# A nanobody against a SaV-like phage protein

The starting design was a nanobody modelled against a largely helical surface of a SaV-like protein from an uncultured Caudovirales phage. Residues are numbered sequentially along each chain, rather than by an antibody scheme.

Target sequence: MAHTMKLFKKTEWTKPFPEKLEKRVSRIPTAELEMWIDQSIYEVGRCLSGYTKSRDIFYLEEARVGAEALHAVVEELYKRSVK

Starting nanobody: QVQLVESGGGLVQPGGSLRLSCAASGFTFSDYRMYWVRQAPGKGPEWLSHMGPDDSDKKYTDSVKGRFTISRDNAKNTLYLQMNSLKPDDTAVYYCVARDPLRFFIYYWGQGTQVTVSS

Predicted starting complex, target first:
């Protein structure tokens, strides 16, 4: 458990998202990515709320995974908008 | 079409063991985070364990740590839960759950398998 908490230290977060997510997101149409945003925000919020209520690492891990997915979507949409 | 089919439940005495299986189809199983969730009578769902696409990211809720082991066989598209030292409080319907890796707000649930721990 303490080692799992250290897995969340900054070194594992220096890569903003996994290579697989970036490649998969790049193939999704813009309109579809845009439709996902609100529900994605809601789900991350639900996980974080669960964490603040319980301090259970499960919720924080779930939030981390969701935040990585949301970040991949935002990065791809940004790249498309500046091209 | 996504399908998750649990099996391996049944009646077992306290202290006994069961191994649950979840056969998956309709998606690239090796890309998905997988979960075990249970629901006891009159209670809300309880997240028990999950793992990432590989064996390096296994997590357990406190009530099952040391007694339950999650594992997967990506070649067989199957998720497992080894349950040891079962207690009456473990009586519940056990569900296999998959989370879409991109639409992470979408969860696919199996039909559940009943586990009853009673003497």
């Amino acid at each position: 458990m303490a080692h799992t908490m250290k897995l969340f230290k900054k070194t594992e977060w220096t890569k903003p998202f996994p290579e697989k997510l970036e490649k998969r997101v790049s193939r999704i149409p813009t309109a579809e990515l845009e439709m996902w945003i609100d529900q994605s925000i809601y789900e991350v919020g639900r996980c974080l709320s669960g964490y603040t209520k319980s301090r259970d690492i499960f919720y924080l891990e779930e939030a981390r995974v969701g935040a990585e997915a949301l970040h991949a979507v935002v990065e791809e949409l940004y790249k498309r908008s500046v091209k | 079409q996504v399908q998750l089919v649990e099996s391996g439940g049944g009646l077992v005495q306290p202290g006994g063991s069961l191994r649950l299986s979840c056969a998956a189809s309709g998606f690239t199983f090796s890309d998905y985070r997988m979960y075990w969730v249970r629901q006891a009578p009159g209670k809300g769902p309880e997240w028990l364990s999950h793992m990432g696409p590989d064996d390096s990211d296994k997590k357990y809720t406190d009530s099952v740590k040391g007694r339950f082991t999650i594992s997967r066989d990506n070649a067989k598209n199957t998720l497992y839960l080894q349950m040891n030292s079962l207690k009456p409080d473990d009586t519940a319907v056990y569900y296999c759950v998959a989370r879409d890796p991109l639409r992470f707000f979408i969860y696919y649930w199996g039909q559940g398998t009943q586990v009853t721990v009673s003497s």

CDR3 supplied most of the packing. Its Leu102, Arg103 and Phe105 gathered around the target's Trp36, while its Phe104 lay between two helices, touching Ser40, Glu43 and Val44 on one and Gly66 and Ala69 on the other. The nanobody's Arg33, Tyr35 and Arg99 converged on the target's Glu62, and its Asp31 paired with the target's Arg24.

All structures and binding effects described here were computed, not measured. Each mutant was compared with the template, meaning the best design up to that point.

## The Glu62 contact and the CDR3 loop

The Tyr35Phe change was predicted to hurt binding. In CDR1, Tyr35 had packed against the target's Glu62 and hydrogen-bonded to it. The mutant had no reliable pose, but since phenylalanine lacks only the hydroxyl, that hydrogen bond probably mattered.

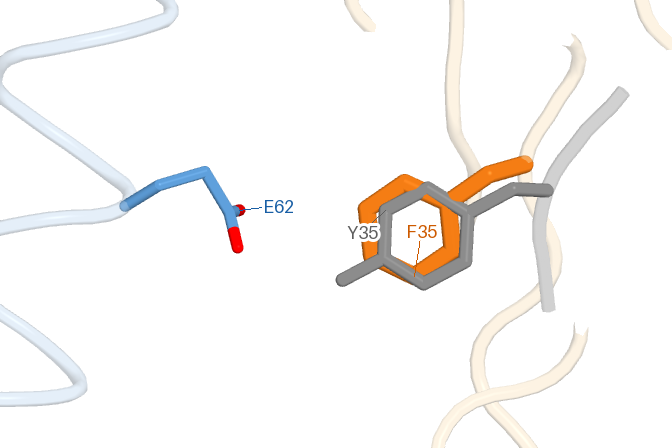
Tyr35Phe beside the target's Glu62, with the old side chain in gray, the new one in orange and target residues in blue. Only one of the repeated predictions is pictured each time, with dashes for its possible hydrogen bonds; the text counts only contacts that most of the models share.

Asp31Trp + Leu102Phe + Arg103Val + Phe105Arg gave a worse predicted binder, which could not be placed with confidence. The mutations removed the acid paired with the target's Arg24 and altered the CDR3 side chains around its Trp36. Either disturbance could have been responsible.

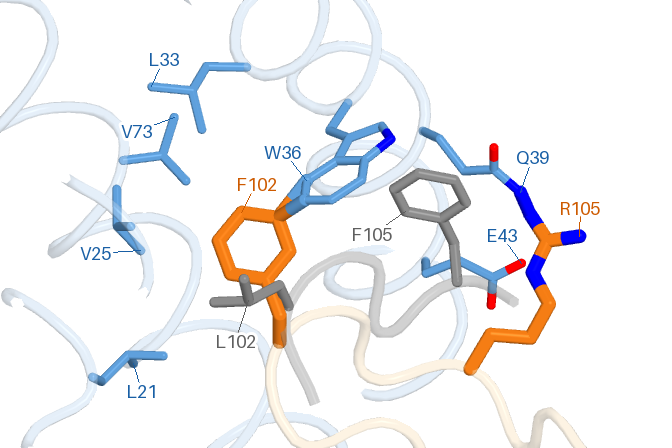
Leu102Phe and Phe105Arg near the target's Leu21, Val25, Trp36, Gln39 and Glu43.

Tyr32Phe + Pro101Val + Phe105Ala + Ile106Leu appeared to boost binding greatly in the calculation, and became the template. Phe105 had spread across the target's Trp36, Gln39, Ser40 and Glu43, whereas alanine packed only on Gln39. Positions 32 and 106 made no steady contact before or after, and 101 still only grazed the target.

The neighbors changed too. The nanobody's Asp100 gained a salt bridge to Arg24, its Phe104 traded Ser40 and Ala69 for Cys47 and Glu62, and its Tyr107 eased off Glu43. Removing a bulky ring may have let the loop settle differently, although no single mutation could be credited.

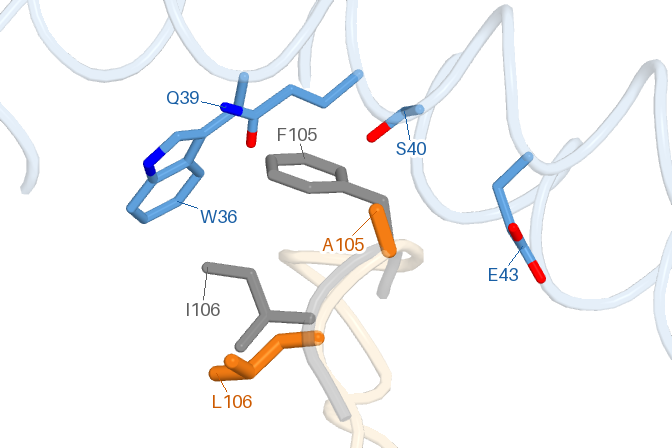
Phe105Ala and Ile106Leu with the target's Trp36, Gln39, Ser40 and Glu43.

## The groove between the helices and its rim

With Asp31Lys + Pro53Phe + Phe104Asn + Tyr107Trp, predicted affinity fell sharply and no dependable pose emerged. Lysine put a positive charge where Asp31 had paired with the target's Arg24, and asparagine replaced the ring filling the groove with a small polar group. The mutant also added bulk at Pro53, which had touched the target's Phe17, and at Tyr107 on the rim, so the cause was ambiguous.

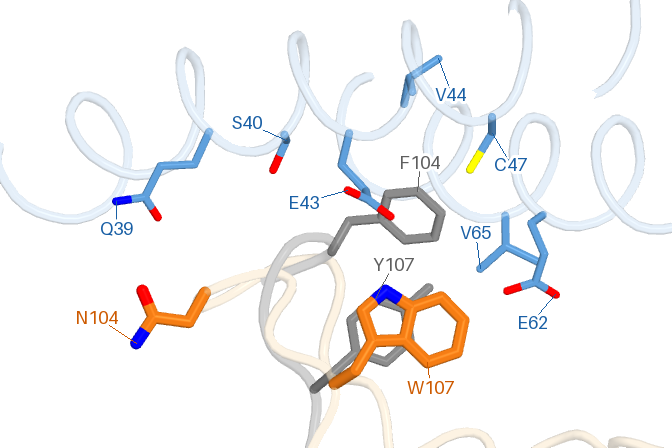
Phe104Asn and Tyr107Trp laid onto the template's pose, near the target's Gln39, Glu43, Val44, Cys47 and Val65.

Between the template and the Tyr107Ile mutant, the better predicted binder by far was the mutant, which was carried forward. Both tyrosine and isoleucine merely brushed the target's Glu43, so the contacts did not explain the gain. An effect on the conformation at the base of CDR3 was one possibility.

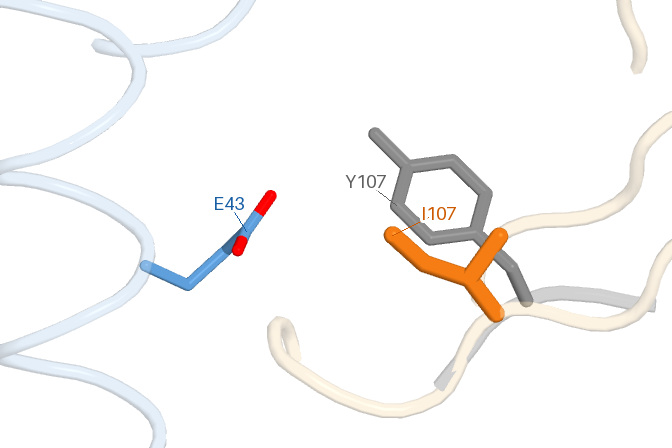
Tyr107Ile next to the target's Glu43.

The Asp31Glu + Arg33Phe + Arg103Ile + Phe104His change hurt computed binding badly and left the pose uncertain. Phenylalanine could not reproduce Arg33's salt bridge to the target's Glu62, and histidine offered the groove a smaller, more polar ring. Both were plausible causes, though the residues facing the target's Arg24 and Trp36 had changed as well.

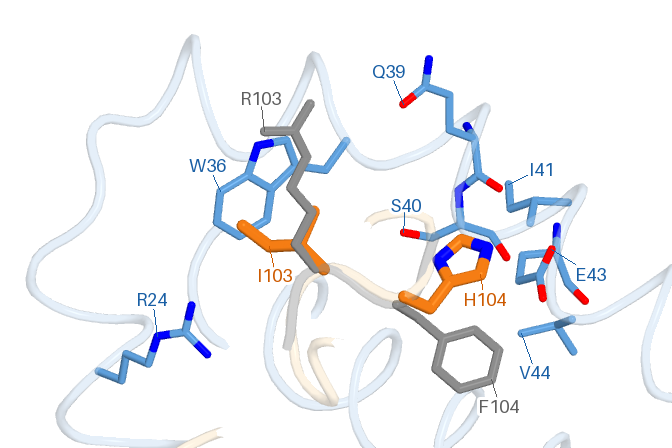
Phe104His and Arg103Ile superimposed on the template's pose, with the target's Arg24, Trp36, Ser40, Glu43 and Val44.

Phe104Arg made a worse binder in the prediction. Arginine still packed on the target's Glu43, Val65 and Gly66 and even formed a salt bridge to Glu62, but it lost Val44 and Cys47. Nearby, the nanobody's Ala105 gained packing on Glu43 as its Arg99 lost it, and its Arg103 came close to the like-charged Arg24. An extra ion pair apparently could not replace a nonpolar ring in this groove.

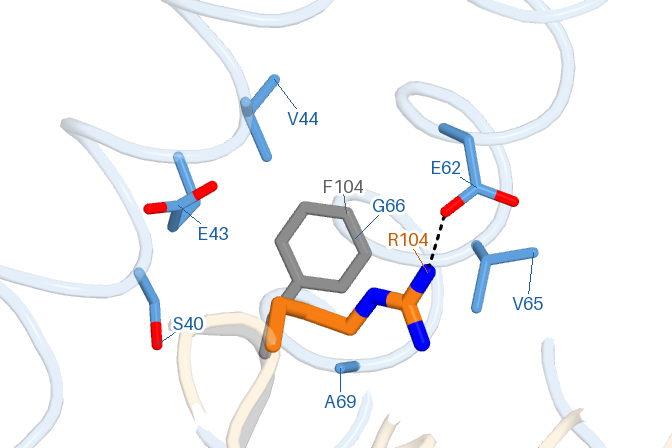
Phe104Arg among the target's Glu43, Val44, Glu62, Val65 and Gly66.

## CDR1 and the base of CDR3

Asp31Asn appeared neutral for predicted binding, and the template was kept. Asparagine preserved the packing on the target's Arg24 while giving up the salt bridge. That charge therefore seemed dispensable, perhaps because the nanobody's Asp100 already paired with the same arginine.

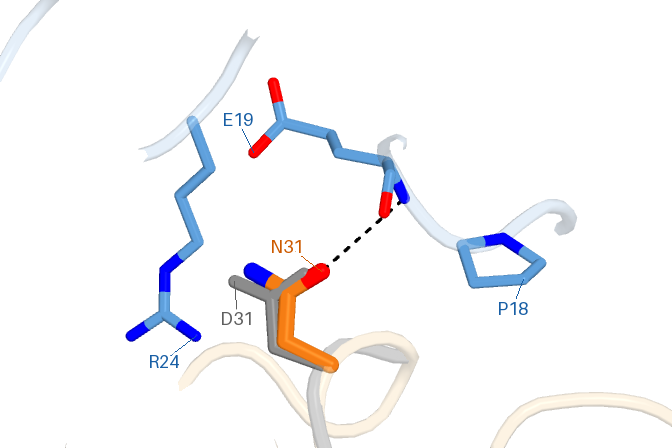
Asp31Asn near the target's Pro18, Glu19 and Arg24, with the template laid onto the mutant's pose.

The modelled affinity of Arg33Gly + Ile107Leu dropped steeply, and its placement was unreliable. Glycine removed both Arg33's salt bridge to the target's Glu62 and its packing on Val65. That looked more serious than exchanging isomers at 107, which scarcely reached Glu43, but the two were not tested separately.

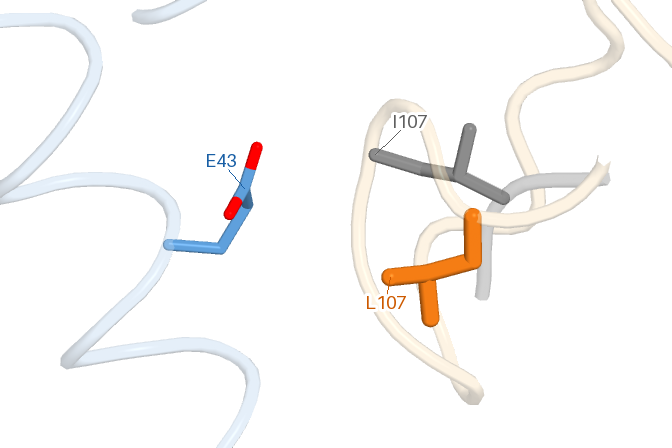
Ile107Leu overlaid on the template's pose beside the target's Glu43.

Neither the template nor the Ile107Met mutant was clearly the better predicted binder, so isoleucine stayed. Methionine lost even the faint contact with the target's Glu43, suggesting that this position did not need to touch the target.

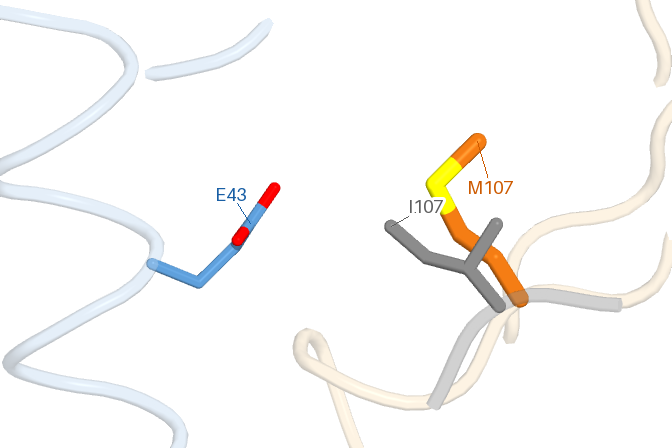
Ile107Met with the target's Glu43.

## The CDR3 tip and the charged residues around it

The Arg103Val + Phe104Leu change was predicted to hurt binding severely, and yielded no trustworthy pose. Arg103 had rested on the target's Trp36, and Phe104 had filled the groove. Both replacements were hydrophobic but smaller, so reach and shape probably counted at the tip as well as nonpolar character.

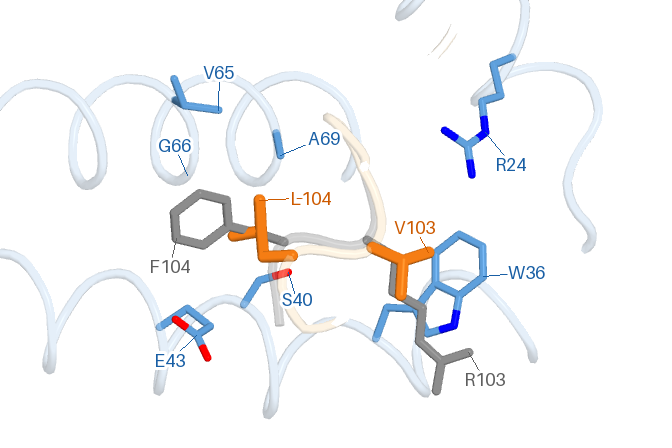
Phe104Leu and Arg103Val with the target's Trp36, Ser40, Glu43, Val65 and Gly66.

Asp31Glu + Asp100Leu + Leu102Arg + Arg103Pro produced a far worse predicted binder with no settled pose. Beyond lengthening the acid at 31, it removed Asp100's salt bridge to the target's Arg24 and the Arg103 side chain that had lain on Trp36. It also put arginine where Leu102 had packed on Leu21, Arg24, Val25 and Trp36, a mostly nonpolar, positively charged patch likely to resist it.

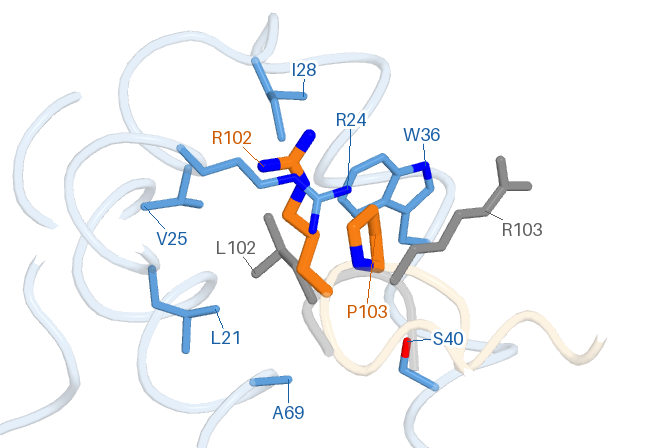
Leu102Arg and Arg103Pro placed on the template's pose, near the target's Leu21, Arg24, Val25, Ile28 and Trp36.

Tyr35Trp + Arg99Tyr appeared to compromise computed binding heavily, and the complex could not be modelled confidently. Tyr35 had packed on the target's Phe58 and hydrogen-bonded to Glu62, while Arg99 had bridged Glu43 and Glu62. Losing both the hydroxyl and the positive charge probably left this acidic patch poorly matched.

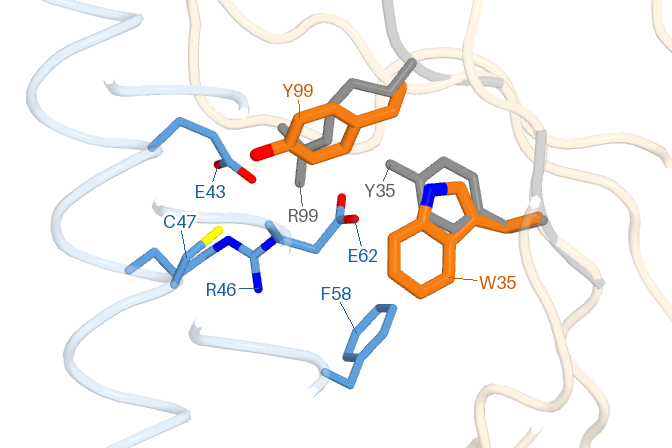
Tyr35Trp and Arg99Tyr laid onto the template's pose, with the target's Glu43, Arg46, Phe58 and Glu62.

For Arg103Met + Phe104Tyr, predicted affinity decreased greatly. Methionine kept the packing on the target's Trp36. Tyrosine hydrogen-bonded to the side chain and backbone of Glu62, but no longer packed on Val44 or Cys47. This resembled the trade made by Phe104Arg, a polar bond at the expense of nonpolar packing, although losing the charge at 103 may have contributed.

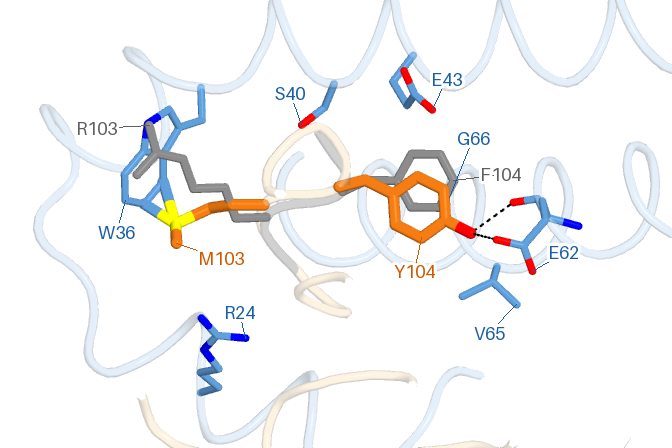
Phe104Tyr and Arg103Met near the target's Trp36, Glu43, Glu62, Val65 and Gly66.

Of the template and Asp31Glu + Arg33Lys + Arg99Met + Phe104Gly, the template was predicted to bind much better. The mutant had no credible pose. Although positions 31 and 33 kept their charges, methionine could not pair with the target's Glu43 and Glu62, and glycine offered the groove no side chain at all.

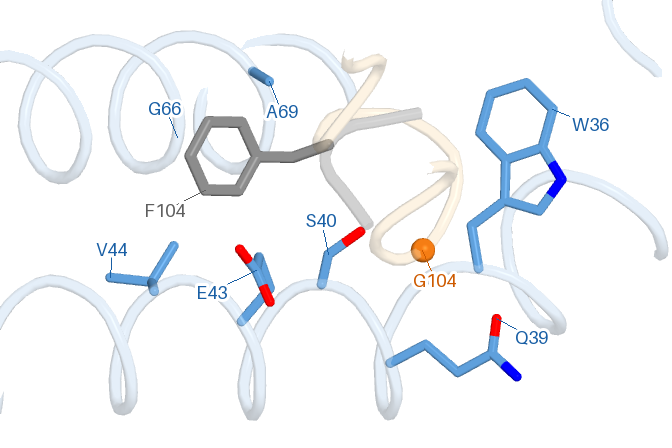
Phe104Gly superimposed on the template's pose, with the target's Ser40, Glu43, Val44, Gly66 and Ala69.

## The Arg24 helix and the acidic patch

The Asp55Gly + Leu102Pro change helped predicted binding, and this mutant became the template. Position 55 in CDR2 had no steady target contact in either form. Proline kept the packing on the target's Arg24 and Val25, gave up Leu21 and Trp36, and reached Ile28.

New salt bridges joined the nanobody's Asp31 to Arg27 and its Asp54 to Lys20, while its Val101 packed on Val65 and its Phe104 drew away from Glu62. Proline may have steadied CDR3, or glycine may have freed neighboring Asp54; their contributions were not separated.

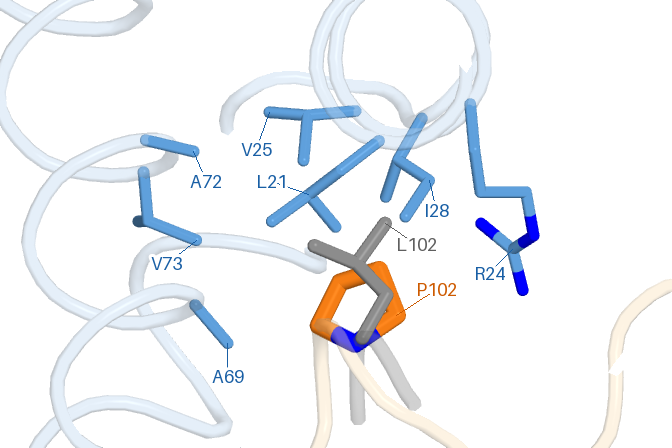
Leu102Pro with the target's Leu21, Arg24, Val25 and Ile28.

Arg33Leu + Phe104Tyr + Leu106Ile + Ile107Val gave a much poorer predicted binder, and the pose shifted. Leu33 packed on the target's Trp13 in place of Glu62 and Val65, and Tyr104 retained only Val65 from the groove. Position 106 stayed on Trp36, while Val107 just grazed Gln39. The salt bridges to the target's Lys20 and Arg27 also vanished, consistent with a nanobody that had slipped after its anchors were altered.

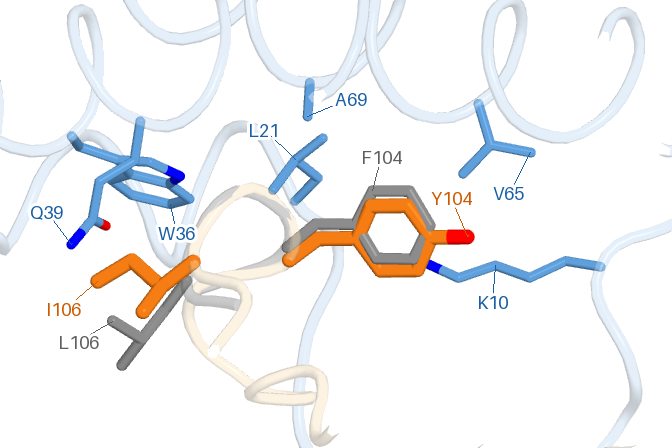
Phe104Tyr and Leu106Ile near the target's Trp36, Gln39, Val65 and Ala69, with the template laid onto the mutant's pose.

Arg99Leu appeared to compromise binding severely in the model, leaving no convincing pose. Arg99 had packed on the target's Glu43 and formed salt bridges to Glu43 and Glu62. As a lone mutation, this was the clearest evidence for arginine here: its pairing with the acids apparently outweighed any repulsion from the target's nearby Arg46.

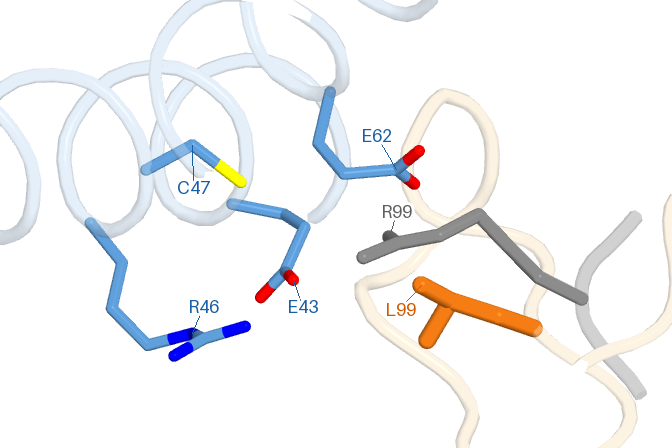
Arg99Leu overlaid on the template's pose among the target's Glu43, Arg46, Cys47 and Glu62.

## What the target wants from a binder

The best design carried Tyr32Phe + Asp55Gly + Pro101Val + Leu102Pro + Phe105Ala + Ile106Leu + Tyr107Ile. It had a confidently modelled interface and was predicted to bind far better than the start.

Best design: QVQLVESGGGLVQPGGSLRLSCAASGFTFSDFRMYWVRQAPGKGPEWLSHMGPDGSDKKYTDSVKGRFTISRDNAKNTLYLQMNSLKPDDTAVYYCVARDVPRFALIYWGQGTQVTVSS

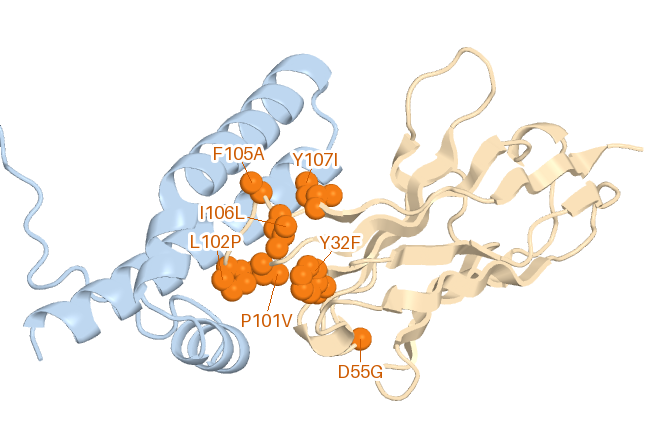
The whole final complex, with the target in pale blue, the nanobody in pale orange and side chains that differ from the start as orange spheres.

The predictions favored positive charge and a hydrogen-bonding hydroxyl around the target's Glu43 and Glu62, supplied by the nanobody's Arg99, Tyr35 and Arg33. Single mutations supported the first two, while Arg33 was changed only alongside other residues. They also favored phenylalanine at 104, in the groove lined by the target's Ser40, Glu43, Val44, Val65 and Gly66. Every mutant that replaced it fared worse, even when the new side chain made polar bonds.

Around these anchors, the favored design used compact nonpolar residues: Val101 on the target's Val65, Pro102 on Val25 and Ile28, and Ala105 and Leu106 on Trp36. Its Arg103 lay on Trp36 and paired with Glu32. Its Asp31, Asp54 and Asp100 met the target's basic Lys20, Arg24 and Arg27, although the charge at 31 was dispensable in an earlier template. At 107, isoleucine or methionine was preferred to tyrosine despite little or no contact.

The changes to avoid, on these predictions, were removing either arginine or the tyrosine hydroxyl facing the acidic patch, and putting a smaller or more polar side chain in the groove.